# A nanobody against a Roseovarius response regulator

The target is a response regulator from Roseovarius, or possibly one domain of it. The site is a largely helical surface of acidic and nonpolar side chains, bordered by a strand and loops.

Target sequence: MNHMPVLIVEDDAVVALDLELAVIDYGLQDVRTCKSVKDADREITLRAPKVAIIDVTMDCGTQSAEVAGRLIQLDCHVILLSNFKEDIRKLPPSLGCCDVIEKPFRDADLRAKLERVSDLGLARATSLDVAPNIEIGTG

Starting nanobody: QLQLVESGGGLVQAGGSLRLSCTASGSANVMGWFRQGPGKEREFVAVINLILDRTYYVDSVKGRFTISRDNAKNTLYLQMNSLKSEDTAVYYCAAFILRRGRREYYWGKGTRVTVSS

This is the structural model for those sequences.
């Protein structure tokens, strides 16, 4: 869990800091933060993250939605930050599988979404504890 | 309980420089500077995420202010250059500590910076 790469895409410094703190508090230590879609695209190309938190209200919203779509195709768990549910309706339907957090948000809201990712990882680890028929590394 | 003690405030002419210091009684996850100008709400100025070693600045001070720290002394600095009258404010040192999914916020008493024309 603590070695899962996280990418944060957020141009507001206060929001970016809040996201970093929440991710660190959860125990995720491999965190990269980008202030622009261009920087995010570069970072994804260099090393694909496993979890991404993307503010879809930055830029024109269109480019951030394209980044989110790219990340979904790379099997990344995507959490979207938006101002209101109406902003989500403007996004491509392919993003309907993403978790969404409305701004302003509380630490508890973000923690709940991070726990959902951890629950999936924990479920795989728990299966190894309970059943020997699940093998790590069997490709 | 984390204690924060600021120093370095004063009167300075526009275009001048000033360095603020904040000594912490212990470790924190984030440290930074906030300010409150006359008739304005408190705003962040500069912060360091001490875990990720990342700094953030409000746009109005980018290129003029530099936040730094001395880990051995648990001291945070704010170097303020090219000061403008709009930088006049009470500057507060702040620290945030993460404790099991909650944030504990600590504030200094503030130090006044006045920039004269």
């Amino acid at each position: 869990m603590n070695h899962m790469p996280v990418l944060i895409v957020e141009d507001d410094a206060v929001v970016a800091l809040d996201l970093e703190l929440a991710v660190i508090d959860y125990g995720l230590q491999d965190v990269r933060t980008c202030k622009s879609v261009k920087d995010a695209d570069r970072e994804i190309t260099l090393r694909a993250p496993k979890v991404a938190i993307i503010d879809v209200t930055m830029d024109c919203g269109t480019q951030s939605a394209e980044v989110a779509g790219r990340l979904i195709q790379l099997d990344c768990h995507v959490i979207l930050l938006s101002n209101f549910k109406e902003d989500i309706r403007k996004l491509p339907p392919s993003l309907g599988c993403c978790d969404v957090i409305e701004k302003p948000f509380r630490d508890a809201d973000l923690r709940a979404k991070l726990e959902r990712v951890s629950d999936l990882g924990l479920a795989r680890a728990t299966s190894l504890d309970v059943a020997p028929n699940i093998e790590i590394g069997t490709g | 309980q984390l204690q924060l003690v600021e120093s370095g405030g004063g009167l300075v002419q526009a275009g001048g420089s000033l360095r603020l210091s904040c000594t912490a009684s212990g470790s924190a996850n984030v440290m930074g500077w906030f300010r409150q100008g006359p008739g304005k709400e408190r705003e962040f100025v500069a912060v360091i995420n001490l875990i990720l070693d990342r700094t953030y600045y409000v746009d109005s001070v980018k290129g003029r202010f530099t936040i730094s720290r001395d880990n051995a002394k648990n001291t945070l600095y704010l170097q303020m250059n090219s000061l403008k009258s709009e930088d006049t404010a009470v500057y507060y040192c702040a620290a945030f500590i993460l404790r099991r999914g909650r944030r504990e916020y600590y504030w200094g008493k503030g130090t006044r910076v006045t920039v004269s024309s």

All structures and outcomes here come from computer prediction, with nothing measured in a lab. Numbering runs sequentially along each chain and follows no antibody scheme. Replacements are always in the binder, and each design is compared with its parent, the best design so far.

## Around the acidic helix

Problem: What does Tyr56Val, at the edge of CDR2, do?

Solution: The modelled interaction gets far weaker. Tyr56 covers target Ala13, Ala16, Leu17 and Glu20, hydrogen-bonding to the last. Valine lacks both the reach and the hydroxyl, which may explain why no reliable pose emerges.

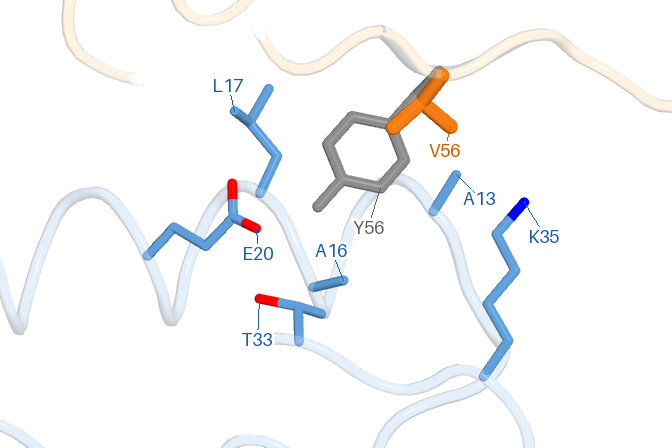
Tyr56Val on the parent's pose, old side chain gray and new orange, with target residues including Leu17 and Glu20 in blue. Only one of the repeated predictions is pictured each time, with dashes for its possible hydrogen bonds; the text counts only contacts that most of the models share.

Problem: How does Leu52Tyr, in CDR2, fare?

Solution: It scores far below the parent and cannot be placed with confidence. Leu52 nestles among target Glu20, Ile24 and Val31, where an aromatic ring may be too bulky.

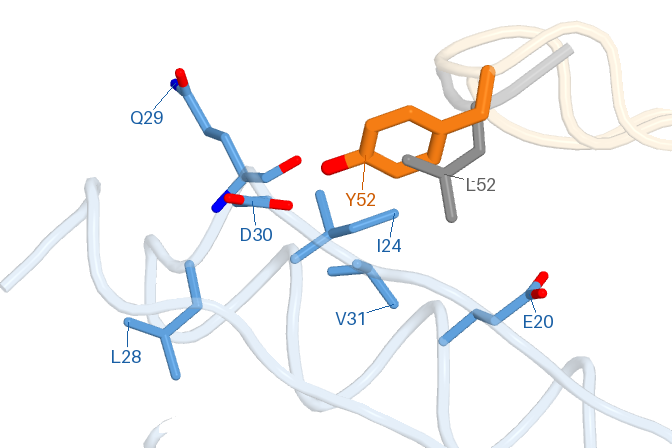
Leu52Tyr on the parent's pose, with target Glu20, Ile24 and Val31.

Problem: What follows from Arg103Val, in CDR3?

Solution: A much weaker binder is expected, with an uncertain pose. Arg103 forms salt bridges with target Asp18 and Asp107 and rests on Leu21. Uncharged valine cannot pair with those acids.

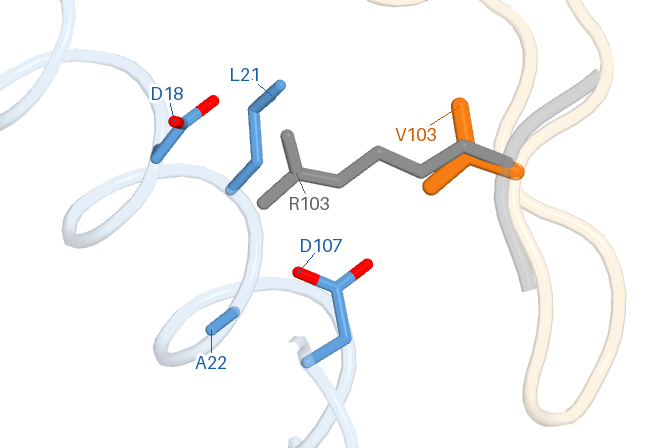
Arg103Val on the parent's pose, with target Asp18, Leu21 and Asp107.

Problem: How does Tyr56Gln compare with the parent?

Solution: It scores far below, without a dependable pose. Glutamine could in principle hydrogen-bond to target Glu20, so the tyrosine ring's broad packing probably matters too.

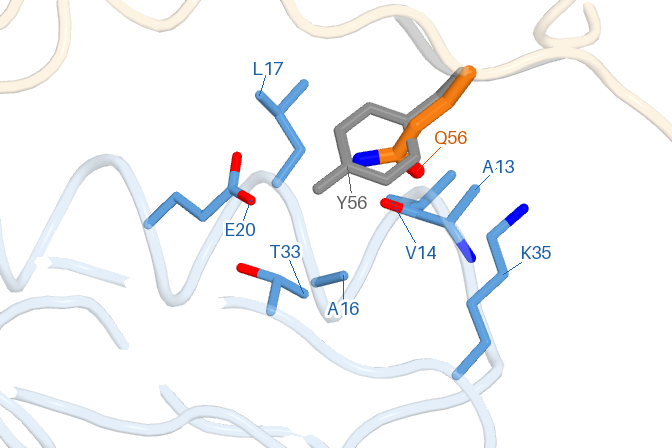
Tyr56Gln on the parent's pose, with target Ala13, Leu17 and Glu20.

Problem: What is the effect of Arg103His?

Solution: The modelled interaction becomes much weaker and the placement unclear. Histidine is shorter than arginine and mostly neutral, so it is probably a poor partner for target Asp18 and Asp107.

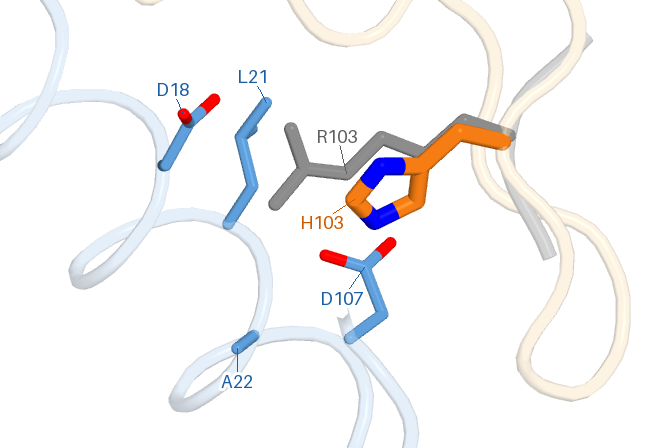
Arg103His on the parent's pose, with target Asp18 and Asp107.

## The strand edge and CDR1

Problem: What does Arg54Thr, in CDR2, do?

Solution: The design scores above the parent and takes its place. Arg54 makes a salt bridge with target Glu20 and hydrogen bonds to Thr33 and the Val31 backbone. Threonine gives these up, instead packing against and hydrogen-bonding to Glu20. A compact side chain may cost less to hold still than a flexible arginine.

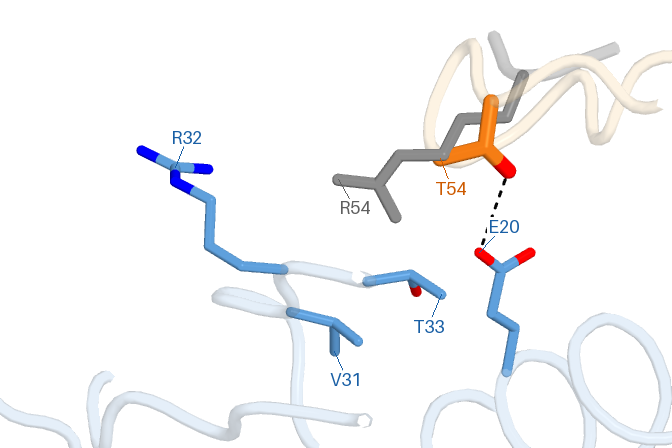
Arg54Thr with target Glu20, Val31 and Thr33.

Problem: How does Asn29Thr, in CDR1, fare?

Solution: The modelled interaction gets stronger, and Thr29 is kept. Asparagine has no lasting target contact and threonine only grazes target Leu21, so contacts hardly explain the gain.

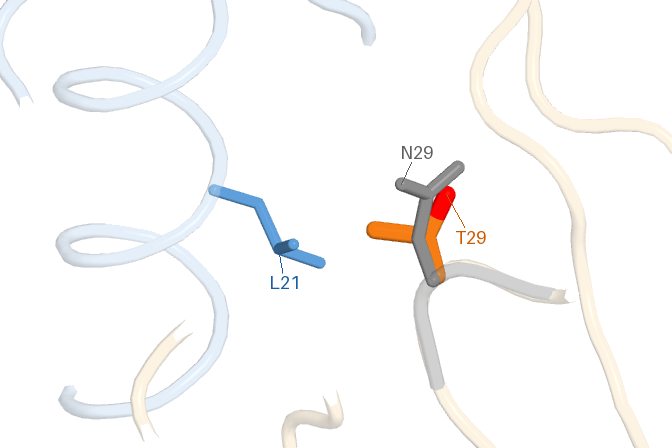
Asn29Thr near target Leu21, with the parent laid onto the new pose.

## CDR3 and the tip of CDR2

Problem: What follows from Thr54Asn/Gly101Ile/Arg103Met?

Solution: This is expected to be a far weaker binder. Asn54 keeps the hydrogen bond to target Glu20 but not the packing, and Ile101 loses glycine's faint contact with target Asp25. Met103 lies against target Leu21, without arginine's salt bridges. Lost charge is a plausible cause, though not isolated here.

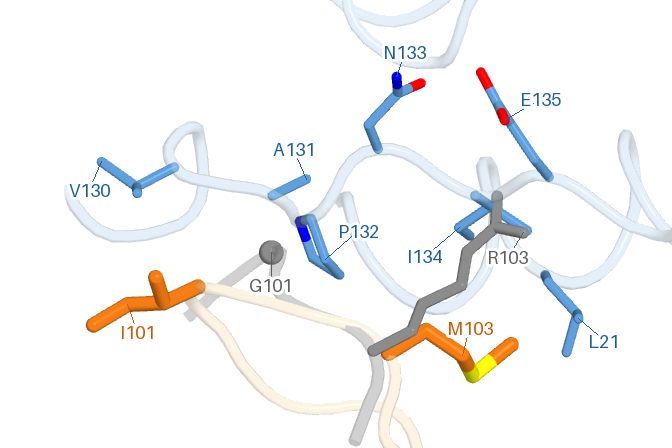
Arg103Met and Gly101Ile with target Leu21 and Val130 through Glu135.

Problem: What does Arg103Asn do?

Solution: It scores far below the parent. The salt bridges to target Asp18 and Asp107 vanish and no stable contact replaces them, suggesting that polarity alone is insufficient.

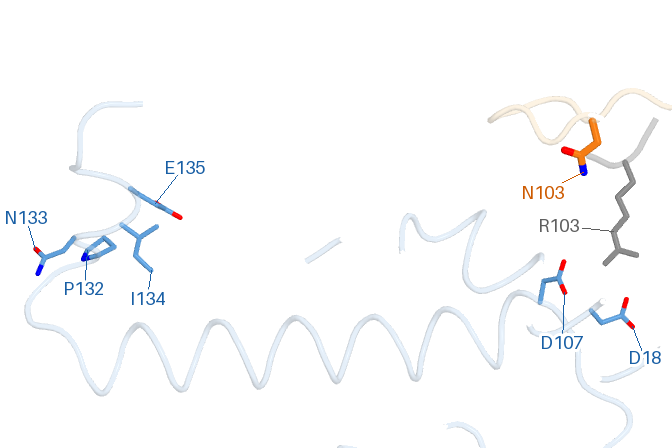
Arg103Asn with target Asp18 and Asp107.

Problem: How does Leu52Pro/Gly101Val/Tyr105His fare?

Solution: The modelled interaction is far weaker, and the binder docks differently. Of leucine's target partners, Pro52 retains only Ile24. Val101 leaves target Asp25 for Arg106 and the Asp107 backbone. His105, where tyrosine has no steady partner, meets target Val14 and hydrogen-bonds to Asp18. New contacts thus need not mean a better design.

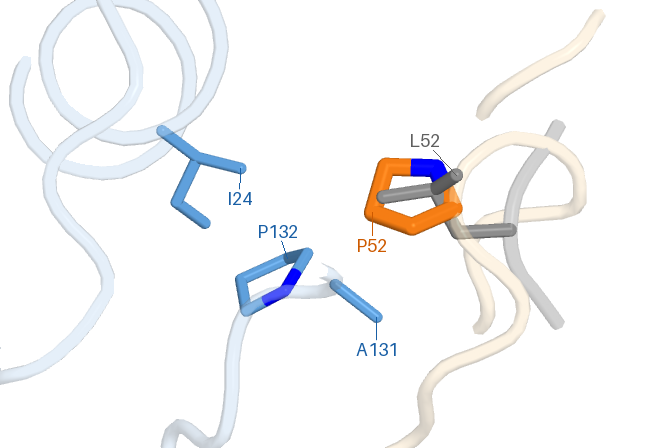
Leu52Pro with target Ile24, Ala131 and Pro132, the parent laid onto the new pose.

Problem: What is the effect of Ile51Pro, in CDR2?

Solution: It scores about level with the parent and is not kept. Either residue rests against target Ile24, so proline's nonpolar ring seems an adequate stand-in.

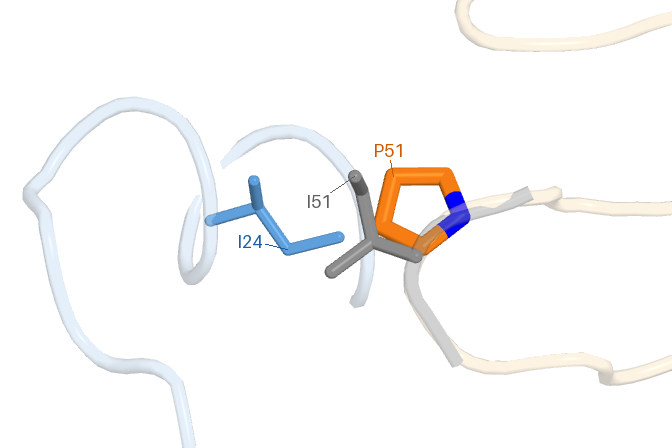
Ile51Pro with target Ile24.

Problem: What does Phe96Leu/Arg102Glu/Arg103Lys, all in CDR3, do?

Solution: A stronger binder is expected, and this design becomes the parent. Leu96 touches target Leu21 as phenylalanine does, while position 102 has no steady contact before or after. Lys103 keeps the salt bridge to target Asp18 but loses that to Asp107, which therefore appears dispensable here. The contacts do not explain the gain, and no single replacement can be credited.

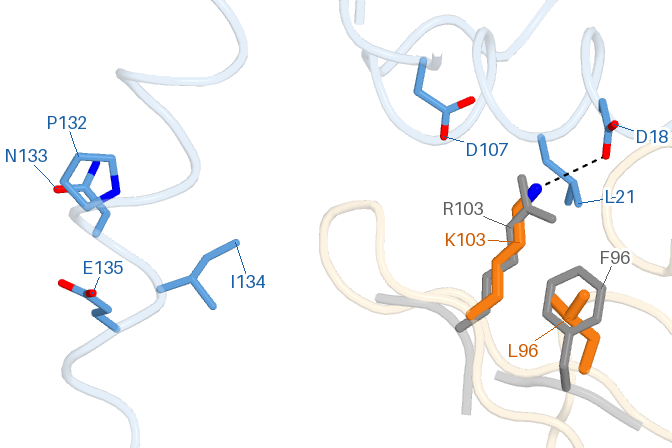
Arg103Lys and Phe96Leu with target Asp18, Leu21 and Asp107.

## Across the helix face

Problem: How does Leu52Asp compare with the parent?

Solution: It scores far below, with no trustworthy pose. Aspartate would put a negative charge beside target Glu20 and the nonpolar Ile24 and Val31, probably a poor exchange for leucine's packing.

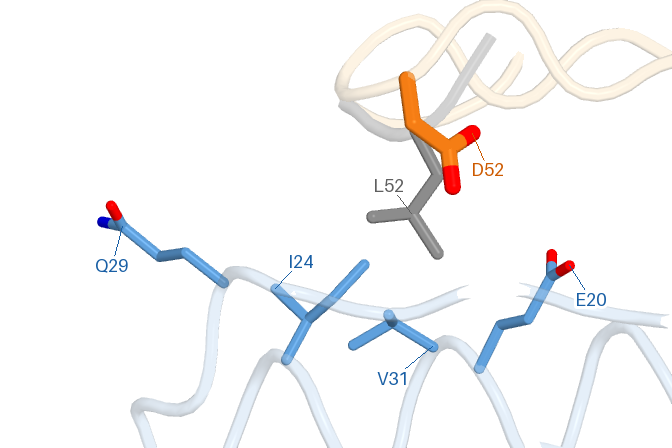
Leu52Asp on the parent's pose, with target Glu20, Ile24 and Val31.

Problem: What follows from Asn49His/Leu52Asn/Leu98Phe?

Solution: The modelled interaction gets far weaker. In the parent, Asn49 hydrogen-bonds to target Glu20, Leu52 lies against target Ile24 and its neighbours, and Leu98 covers target Leu21 and Asp25. The new pose is unresolved, and any of the replacements could be responsible.

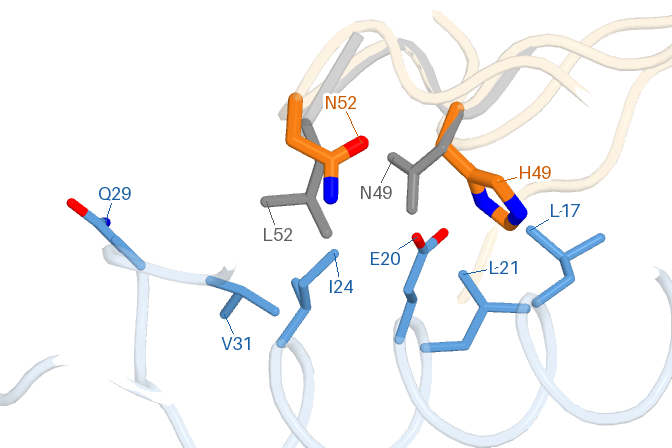
Asn49His and Leu52Asn on the parent's pose, with target Glu20, Ile24 and Val31.

Problem: How does Thr54Arg/Leu96Phe/Leu98Phe fare?

Solution: It is expected to be a much weaker binder, and its placement is doubtful. Thr54 engages target Glu20, and the leucines share target Leu21. Arg54 and Phe96 are both accommodated in the starting design, so crowding by neighbouring phenylalanines is one possible cause.

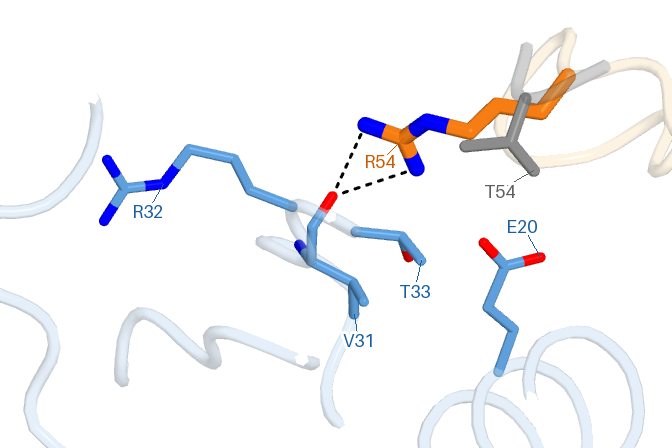
Thr54Arg with target Glu20, Val31 and Thr33.

Problem: What does Thr54Lys/Thr55Asp/Tyr56Gly do?

Solution: The design scores far below the parent and finds no convincing pose. Thr54 and Tyr56 hydrogen-bond to target Glu20, and the Thr55 backbone to target Lys35. Losing the ring is a likely contributor, given the single replacements at position 56.

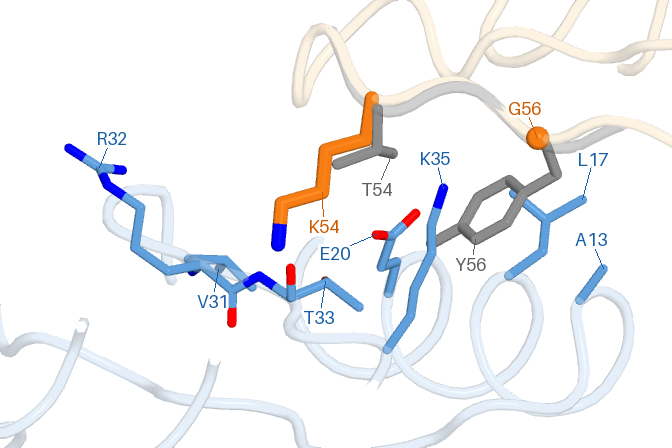
Tyr56Gly and Thr54Lys on the parent's pose, with target Ala13, Glu20 and Lys35.

Problem: What is the effect of Thr29Asp/Val30Ala/Leu98Tyr?

Solution: The modelled interaction gets weaker. Asp29 still just brushes target Leu21, which Ala30 loses while keeping target Leu17. Tyr98 retains leucine's partners and adds target Ala22 and Asp107, hydrogen-bonding to the latter. Binder Val47 and Asn49 also gain contact with target Leu17. Reduced packing at position 30, or added negative charge near an acidic surface, may outweigh these additions.

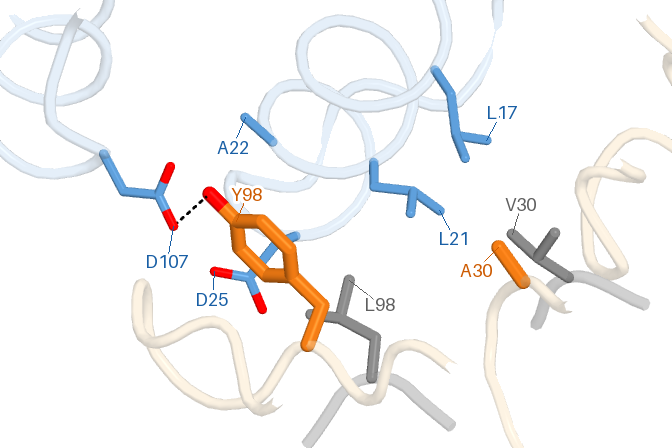
Leu98Tyr and Val30Ala with target Leu17, Leu21, Asp25 and Asp107.

Problem: How does Thr55Ile/Leu96Val/Arg100Tyr fare?

Solution: It scores below the parent, in a shifted pose. Ile55 preserves the backbone hydrogen bond to target Lys35. Val96 only skims target Leu21, which binder Lys103 now contacts, and Tyr100 trades arginine's light touch on target Asp25 for packing against Val130. Looser packing at position 96 may contribute, but it is not isolated.

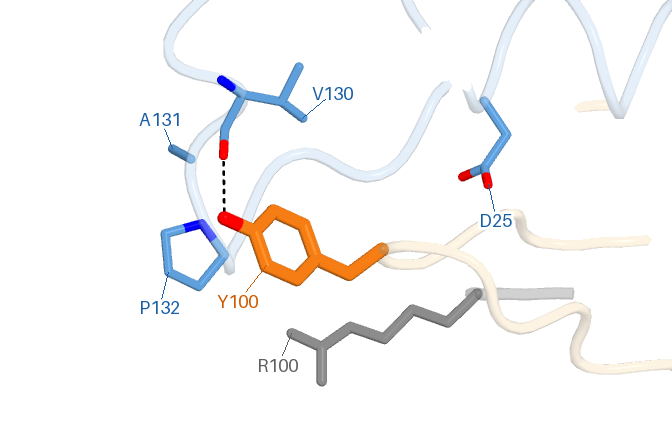
Arg100Tyr with target Asp25 and Val130.

## The whole interface

The best design is Asn29Thr/Arg54Thr/Phe96Leu/Arg102Glu/Arg103Lys. It scores far above the start, and its interface is predicted with moderate confidence.

Final sequence: QLQLVESGGGLVQAGGSLRLSCTASGSATVMGWFRQGPGKEREFVAVINLILDTTYYVDSVKGRFTISRDNAKNTLYLQMNSLKSEDTAVYYCAALILRRGEKEYYWGKGTRVTVSS

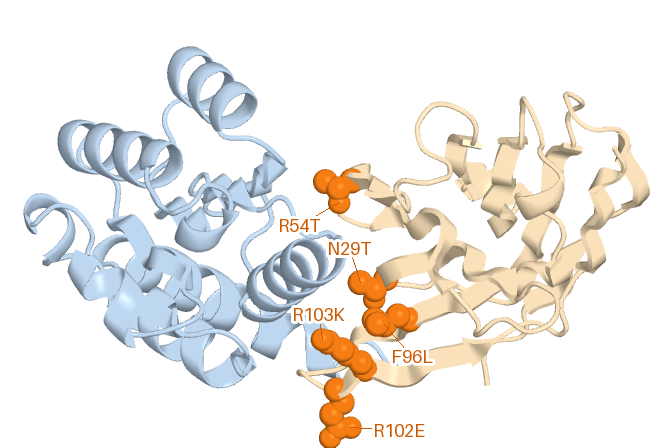
The final complex, target pale blue and binder pale orange, with side chains that differ from the start as orange spheres.

The predictions favor a binder that surrounds target Glu20 with neutral hydrogen-bond donors: Asn49, a compact Thr54 and Tyr56, whose ring also spans target Ala13, Ala16 and Lys35. They favor a long, positive side chain at position 103, lysine or arginine, to pair with target Asp18.

Aliphatic side chains supply much of the packing. Binder Leu52 and Ile51 cover target Ile24, with proline tolerated at 51, while binder Val30, Leu96 and Leu98 gather around target Leu21. Nearby, threonine is preferred to asparagine at binder position 29.

The predictions argue most clearly against removing the ring at 56, losing the charge at 103, or putting an aromatic or acidic residue at 52. Aromatic residues at 98 and smaller ones at 30 or 96 also look unfavorable, though they appear only in combination with other replacements.